Client: The target is an antitoxin VbhA domain-containing protein from Alphaproteobacteria.

Target sequence: MPKSVYDRGLLKPADIAKLQRVFDEACRRREASPDSAEAREIALNLLALHNAGMIEEDMLMEAVGFRRLEPKSA

Starting antibody Fv, numbered sequentially along each chain: VH: QVQLQQSGPELVRPGASVKISCKASGYDFTEYLMNWVKQRPGQGLEWIGWIITASGNTKYNEKFKGKATLTVDKSSSTAFMQLSSLTSEDSAVYFCATQSLYGIDYWGQGTTVTVSS VL: DIVMTQAAFSNPVTLGTSASISCRSSKSLLSSNGDSLLYWYLQRPGQSPQLLIYRASNRASGVPDRFSGSGSGTDFALRISRVEAEDVGVYYCGQTLQLPLTFGTGTKLELK

Folding the sequences together gives this model.
Amino acid sequence: MPKSVYDRGLLKPADIAKLQRVFDEACRRREASPDSAEAREIALNLLALHNAGMIEEDMLMEAVGFRRLEPKSA
Amino acid sequence: QVQLQQSGPELVRPGASVKISCKASGYDFTEYLMNWVKQRPGQGLEWIGWIITASGNTKYNEKFKGKATLTVDKSSSTAFMQLSSLTSEDSAVYFCATQSLYGIDYWGQGTTVTVSS
Amino acid sequence: DIVMTQAAFSNPVTLGTSASISCRSSKSLLSSNGDSLLYWYLQRPGQSPQLLIYRASNRASGVPDRFSGSGSGTDFALRISRVEAEDVGVYYCGQTLQLPLTFGTGTKLELK
Repeated sequence: MPKSVYDRGLLKPADIAKLQRVFDEACRRREASPDSAEAREIALNLLALHNAGMIEEDMLMEAVGFRRLEPKSA
Repeated sequence: QVQLQQSGPELVRPGASVKISCKASGYDFTEYLMNWVKQRPGQGLEWIGWIITASGNTKYNEKFKGKATLTVDKSSSTAFMQLSSLTSEDSAVYFCATQSLYGIDYWGQGTTVTVSS
Repeated sequence: DIVMTQAAFSNPVTLGTSASISCRSSKSLLSSNGDSLLYWYLQRPGQSPQLLIYRASNRASGVPDRFSGSGSGTDFALRISRVEAEDVGVYYCGQTLQLPLTFGTGTKLELK
């Protein structure tokens, strides 16, 4: 990860813990393993939301926590 | 120098669709989400939604679900908003705007959409 | 939705004097981190909005120190000391505590 993403705002230990909690719960809701492409997408979304100053854990969860709809014909 | 350059004004008929572009420069496009905001003449600002440019993930104000569709082209650093089934209520100035830890801080110049019968 | 309330007009002001613009939210904007997630924007005639104040009291980069924000929770104010002609426009407050993001209806600053 580029350090410039983290350096654009103060990333405190409490912020890291919050992002980790939201990431874990979002993965659980979407049934995504931590090594999956979907988990990587959740992480990217959370970093962008953090960079946008989204502080509230419930707001972060609302933004990334959707249960995935089944794909139509793949 | 951060810049958001929006496409030019649109004059359209009721029932049509329009697609507004917002080209970003001067920052890493994928590091920040893009908001879209509506302003009717003499009215305030309404948040339409945002798109997370890195993933294409979107959130919409419930009021605009089915009206607005947000997309991005990462290779051209451009965000798009499509408005469908246009009515006179959709006549407005539309802005794209970045959001950072310091709020909604850089705004495009606005795109005027005029829906006339 | 969080409703942001502003008066449509400020009291007209003379150049070089101060002005104050109020904003009230229907719910507390106090976040779990202790910040009030309230933002002030200025839209000058014919221009796009410009961020002035973030998190109630912090000036955005490049904003003159004659602009200051105050308040917490539900009641907020933007103060402009030594008003200049370029300060004429519509001032909006906005919140990022919850979705949908919402703005006040705007307060027009007028000169006498």

Consultant: All the structures and binding outcomes here are computer predictions, not measurements.

Client: What happens to affinity when light-chain L37→M is introduced?

Consultant: Predicted affinity rises, and this design becomes the current lead. In CDR-L1, methionine rests against target I55 as leucine does, and its flexibility may allow a better fit. Light-chain S31 also gains contact with I55, while heavy-chain K59 loses contact with target A63.

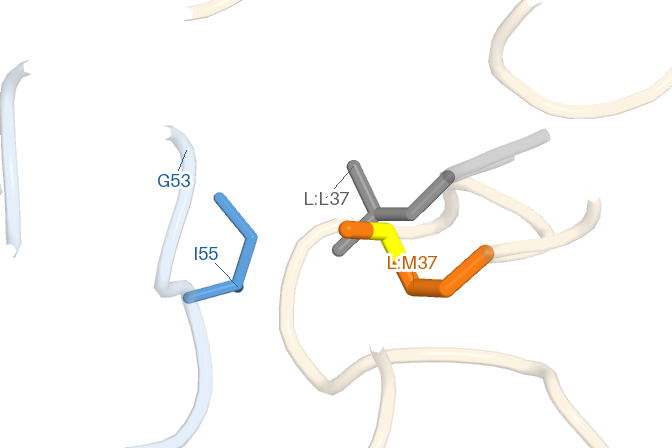
Light-chain L37→M beside target G53 and I55, with the old side chain gray, the new one orange and target residues blue. Dashes in these pictures mark polar contacts in a single prediction; the text follows the consensus of the predictions, so the two can differ.

Client: Do heavy-chain L33→P and S55→A impair binding?

Consultant: Yes, predicted binding is severely impaired. In the lead, L33 in CDR-H1 lies against target L49 and A52, and S55 in CDR-H2 hydrogen-bonds to target N45. The variant has no reliable placement. Proline may distort its loop, and alanine lacks the bonding hydroxyl, so either could be responsible.

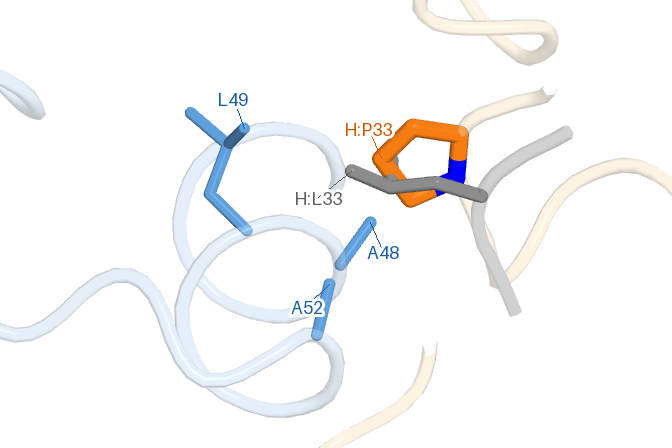
Heavy-chain L33→P with target A48, L49 and A52.

Client: Do heavy-chain S100→P and light-chain L101→I push affinity up or down?

Consultant: Down sharply, in the prediction. The original residues only graze the target, S100 in CDR-H3 at target N51, A52 and G53, and L101 in CDR-L3 at target M59. No dependable complex emerges afterward. Such faint contacts explain little, though proline might reshape CDR-H3.

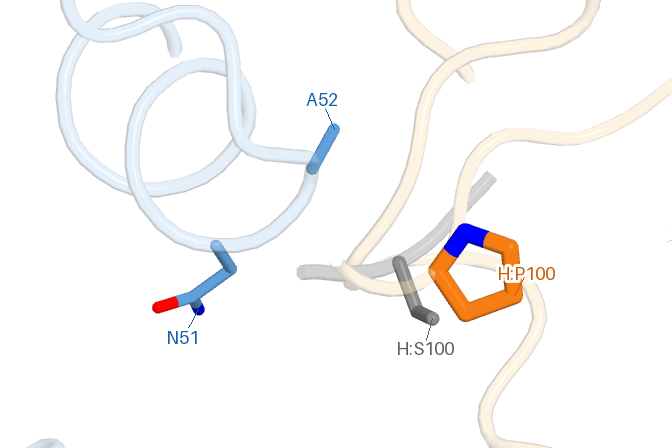
Heavy-chain S100→P with target N51 and A52.

Client: What happens with heavy-chain T58→W and light-chain L99→F?

Consultant: Predicted affinity rises greatly, and both enter the current lead. In CDR-H2, T58 has no stable contact, whereas tryptophan lies against target R68 and hydrogen-bonds to it through the backbone. In CDR-L3, phenylalanine keeps leucine's contacts with target M59 and E62 and reaches A63. Aromatic rings suit both arginine's flat charged group and nonpolar surfaces, so either substitution may contribute.

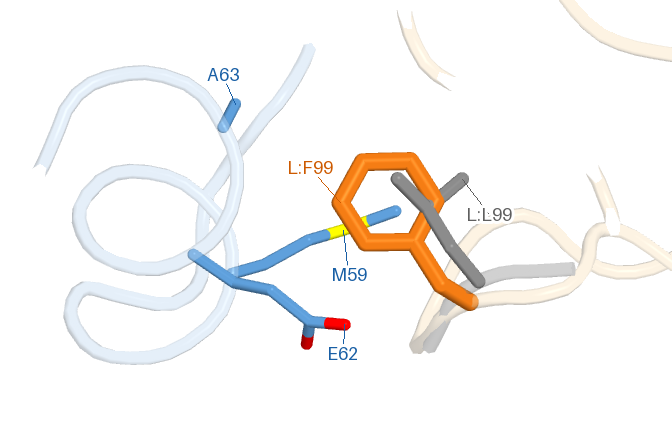
Light-chain L99→F with target M59, E62 and A63.

Client: Is binding impaired by heavy-chain N57→K with light-chain F99→L?

Consultant: Yes, it is expected to be far weaker. N57 in CDR-H2 touches target N45 and hydrogen-bonds to R68, while F99 covers target M59, E62 and A63. The new contacts are uncertain. Lysine could repel that arginine, and leucine gives up the ring's broad surface.

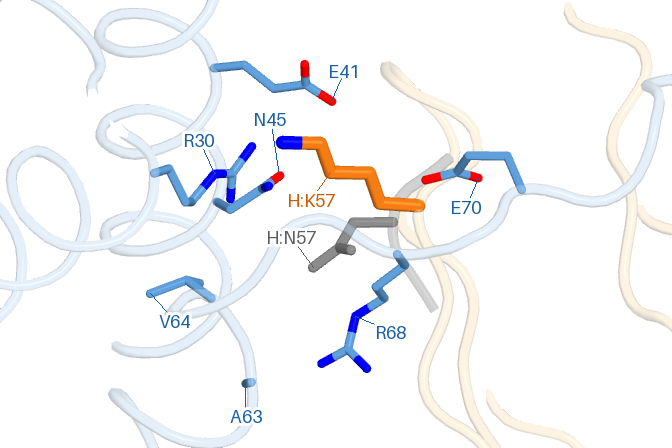
Heavy-chain N57→K overlaid on the earlier pose, with target residues including N45 and R68.

Client: I'd welcome your opinion on which way heavy-chain I52→N and light-chain S31→D move affinity.

Consultant: Far down, as modelled. I52 in CDR-H2 sits against target N45 and L49, and S31 in CDR-L1 against target I55. The variant cannot be placed with confidence. Both substitutions put more polar groups beside nonpolar target residues, where shedding water may be costly.

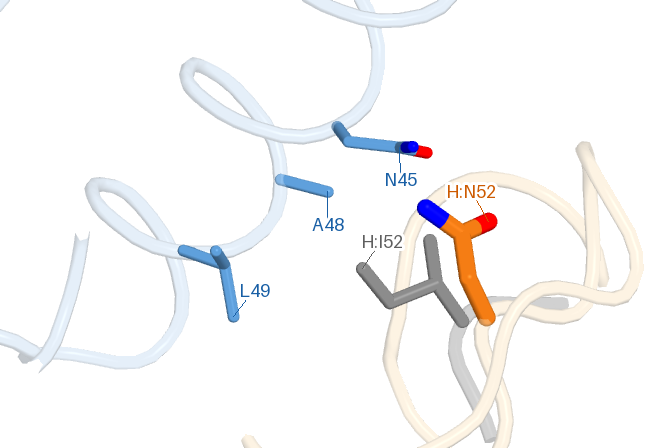
Heavy-chain I52→N overlaid on the earlier pose, with target N45, A48 and L49.

Client: What becomes of affinity with heavy-chain S55→H and light-chain S31→D?

Consultant: Computed affinity falls steeply. The lead's serines provide a hydrogen bond to target N45 and contact with target I55, respectively, and no trustworthy structure shows what replaces these. Histidine may be too bulky. Aspartate again accompanies a large loss, which makes it suspect without isolating it.

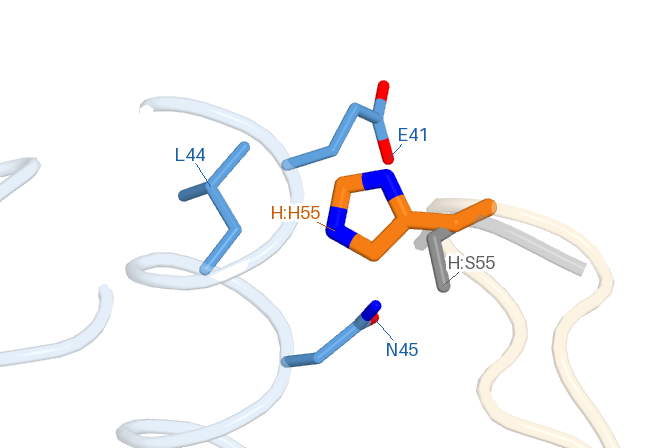
Heavy-chain S55→H with target E41, L44 and N45.

Client: Do light-chain S32→N and F99→K impair binding?

Consultant: Yes, heavily, according to the prediction. S32 in CDR-L1 hydrogen-bonds to target E56 through both backbone and side chain, and F99 covers the patch around target M59. The variant's binding mode is unresolved. Asparagine may disturb the bonding geometry, and lysine may suit that patch poorly despite nearby target E62.

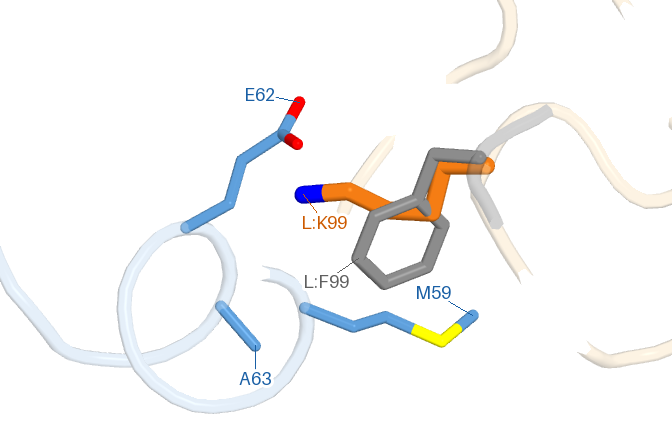
Light-chain F99→K overlaid on the earlier pose, with target M59, E62 and A63.

Client: Do heavy-chain W58→F and light-chain S31→V send affinity up or down?

Consultant: Down, by a large predicted margin. Phenylalanine still meets target R68, but the backbone hydrogen bond disappears. Valine contacts target E56 instead of I55, and light-chain L97 loses its contact with E56. The smaller ring, the branched valine or both may unsettle their loops.

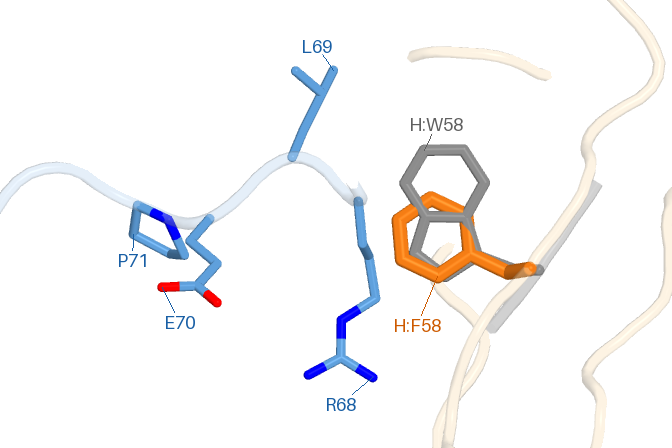
Heavy-chain W58→F with target R68, L69, E70 and P71.

Client: What does heavy-chain Q99→L do to affinity?

Consultant: Predicted affinity drops sharply. This CDR-H3 glutamine rests on target A52 and hydrogen-bonds to its backbone, whereas leucine only brushes it. With a single substitution the attribution is clear, and the likely reason is that leucine cannot replace the amide's hydrogen bond.

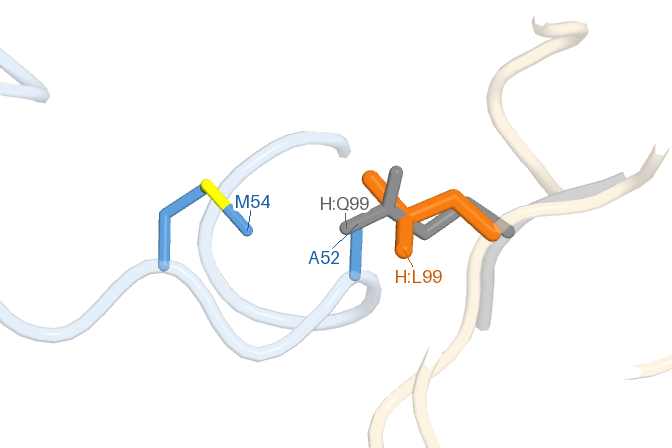
Heavy-chain Q99→L with target A52 and M54.

Client: Does binding suffer with heavy-chain Y102→H and light-chain S31→V?

Consultant: Yes, modelled binding is much weaker. Y102 in CDR-H3 skims target D7, and histidine has no lasting contact. Valine again trades target I55 for E56. Light-chain S32 loses its hydrogen bonds to E56, and heavy-chain Q99 its packing against target A52. The recurring switch suggests valine disturbs CDR-L1, though histidine may contribute.

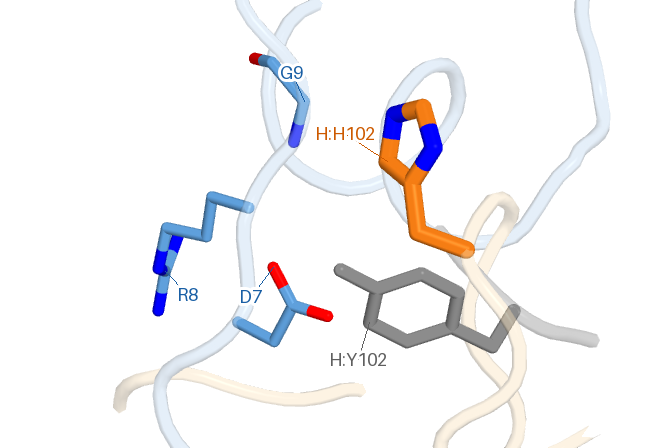
Heavy-chain Y102→H, with the old binder overlaid on the new pose, beside target D7, R8 and G9.

Client: Which way do heavy-chain L33→G and L101→S push affinity?

Consultant: Steeply down, by prediction. L33 normally covers target L49 and A52, while L101 in CDR-H3 bonds backbone to backbone with target N51. The variant finds no convincing arrangement. Glycine removes the nonpolar side chain, whereas serine could retain a backbone bond, so I suspect glycine more.

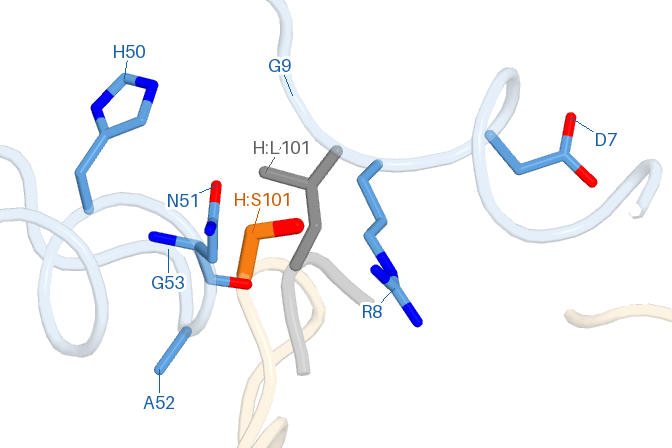
Heavy-chain L101→S overlaid on the earlier pose, with target residues including H50, N51 and A52.

Client: What happens when heavy-chain L33→I and light-chain F99→L are introduced?

Consultant: Expected affinity falls a long way. Isoleucine keeps target L49 and A52 and adds A48. Leucine retains target M59 but loses E62 and A63, and heavy-chain K59 stops packing against E62. Losing the ring is a plausible cause, although isoleucine's branching could fit poorly despite its added contact.

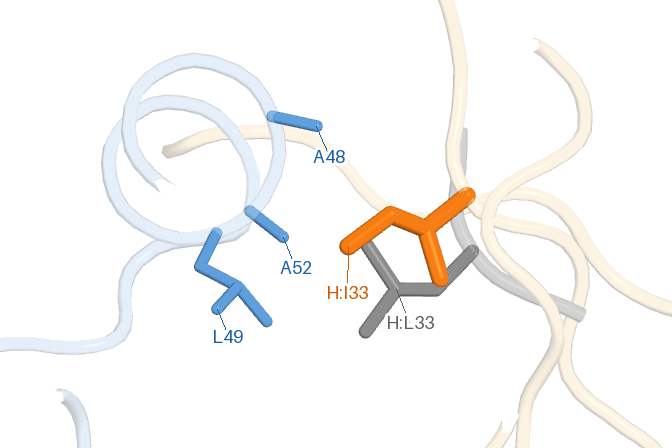
Heavy-chain L33→I with target A48, L49 and A52.

Client: Do heavy-chain Y102→P and light-chain L97→E impair binding?

Consultant: Yes, the predicted loss is large. L97 in CDR-L3 lies against target E56, and glutamate keeps that contact but brings like charges together. Proline grazes target N51, where tyrosine grazes D7. The binder shifts, and although heavy-chain Y32 gains contact with N51, heavy-chain Q99 and L101 lose their hydrogen bonds to the target backbone. Repulsion and an altered CDR-H3 could both matter.

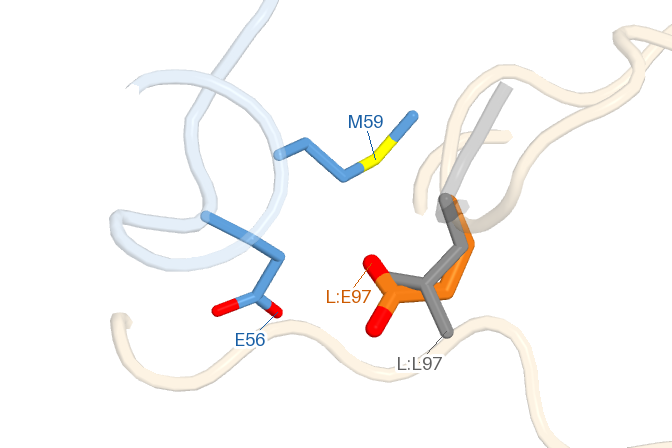
Light-chain L97→E with target E56 and M59.

Client: In your opinion, do heavy-chain K59→Y and S100→Y move affinity up or down?

Consultant: Down, as computed. K59 in CDR-H2 forms a salt bridge with target E62. Tyrosine hydrogen-bonds there instead and packs against E62 and A63, while the new Y100 makes firmer contact with target N51. The added packing may not repay the lost charge pairing, but the substitutions' effects cannot be separated.

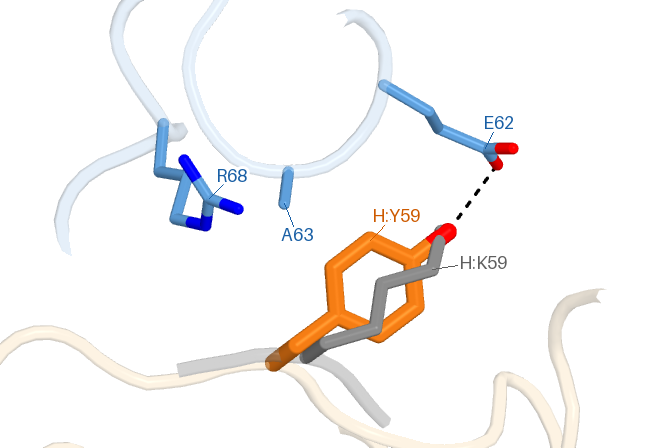
Heavy-chain K59→Y with target E62, A63 and R68.

Client: How does affinity respond to heavy-chain S55→T and light-chain S31→A?

Consultant: Predicted affinity rises, and both join the current lead. Threonine keeps the hydrogen bond to target N45 and adds packing against E41, L44 and N45, plausibly through its extra methyl group. Alanine preserves the contact with target I55, and being small and nonpolar may suit it better than aspartate or valine. Either could supply the gain.

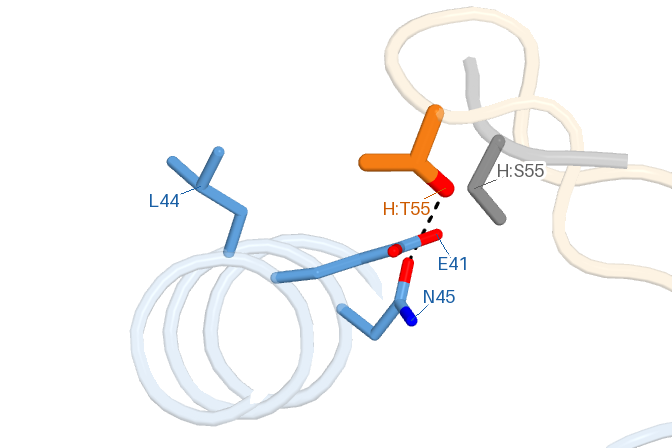
Heavy-chain S55→T with target E41, L44 and N45.

Client: Do heavy-chain Y32→K and light-chain L101→Y impair binding?

Consultant: No, they improve predicted binding, and the current lead takes both. Heavy-chain position 32 in CDR-H1 has no stable contact just before or after this substitution. The light-chain tyrosine grazes target M54 as well as M59. Nearby, heavy-chain W50 gains target A63, and light-chain F99 trades A63 for M54. Subtle repacking may help, but the contacts offer no clear explanation.

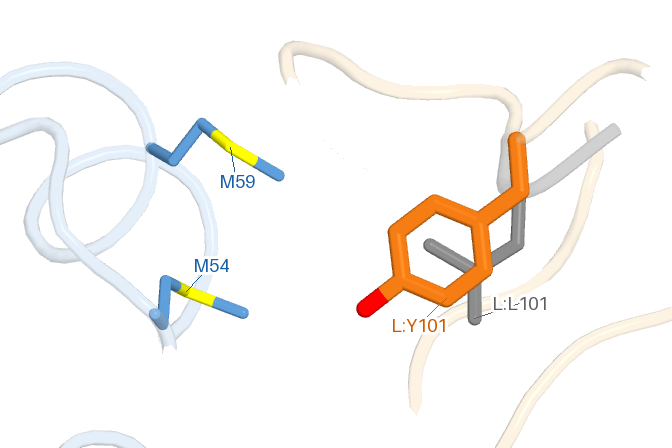
Light-chain L101→Y with target M54 and M59.

Client: Do heavy-chain L101→S and I104→M push affinity up or down?

Consultant: Neither direction, it seems from the prediction, so the current lead stays. Serine loses leucine's packing against target N51 but keeps the backbone hydrogen bond. Position 104, also in CDR-H3, has no persistent contact either way. This tolerance supports the suspicion that glycine drives the earlier loss with heavy-chain L33→G and L101→S.

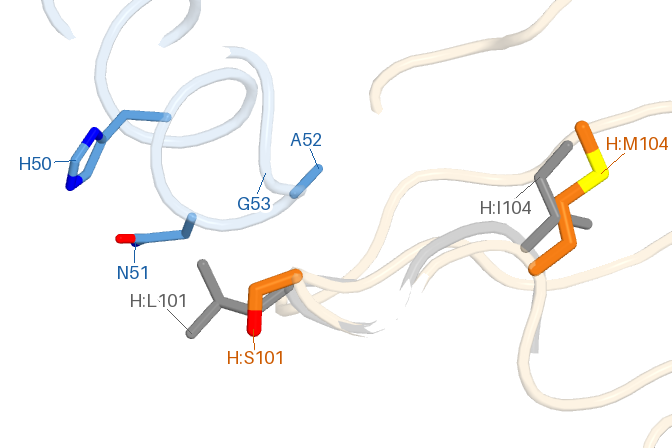
Heavy-chain L101→S and I104→M with target H50, N51, A52 and G53.

Client: Which design is best overall?

Consultant: The current lead, which is predicted to bind far better than the start. It carries heavy-chain Y32→K, S55→T and T58→W, with light-chain S31→A, L37→M, L99→F and L101→Y.

Its sequence: VH: QVQLQQSGPELVRPGASVKISCKASGYDFTEKLMNWVKQRPGQGLEWIGWIITATGNWKYNEKFKGKATLTVDKSSSTAFMQLSSLTSEDSAVYFCATQSLYGIDYWGQGTTVTVSS VL: DIVMTQAAFSNPVTLGTSASISCRSSKSLLASNGDSMLYWYLQRPGQSPQLLIYRASNRASGVPDRFSGSGSGTDFALRISRVEAEDVGVYYCGQTLQFPYTFGTGTKLELK

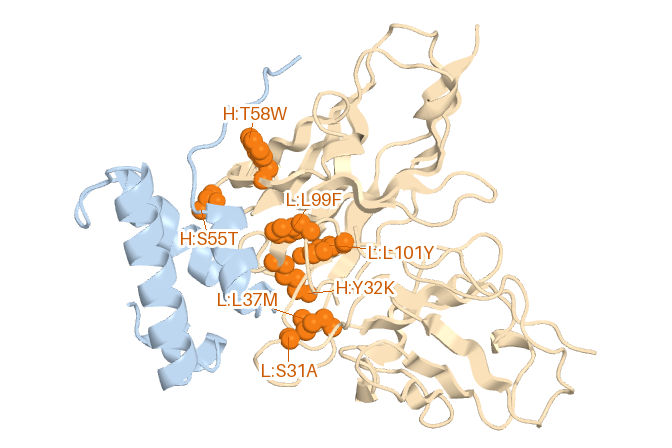
The whole final complex, with the target pale blue, the binder pale orange and side chains that differ from the start as orange spheres.

Client: What does this target want from a binder?

Consultant: The predictions favor nonpolar cover for its hydrophobic residues. That means heavy-chain L33, W50 and I52 around target L49, an aromatic light-chain F99 against target M54 and M59, and a small light-chain A31 and flexible M37 beside target I55. They also favor the large ring of heavy-chain W58 against target R68 and L69.

The favored polar contacts are heavy-chain T55 to target N45, heavy-chain N57 to target R68, positive heavy-chain K59 to target E62, and light-chain S32 to target E56. Heavy-chain Q99 appears to need its amide to bond with the backbone of target A52, while heavy-chain position 101 bonds through its own backbone and tolerates serine.

Most substitutions come in pairs, so individual preferences remain tentative. Still, the predictions argue against proline in the heavy-chain loops, glycine at heavy-chain 33, smaller replacements for heavy-chain W58 or light-chain F99, and valine at light-chain 31. They also favor keeping charges off the nonpolar patches, and like charges away from target E56 and R68.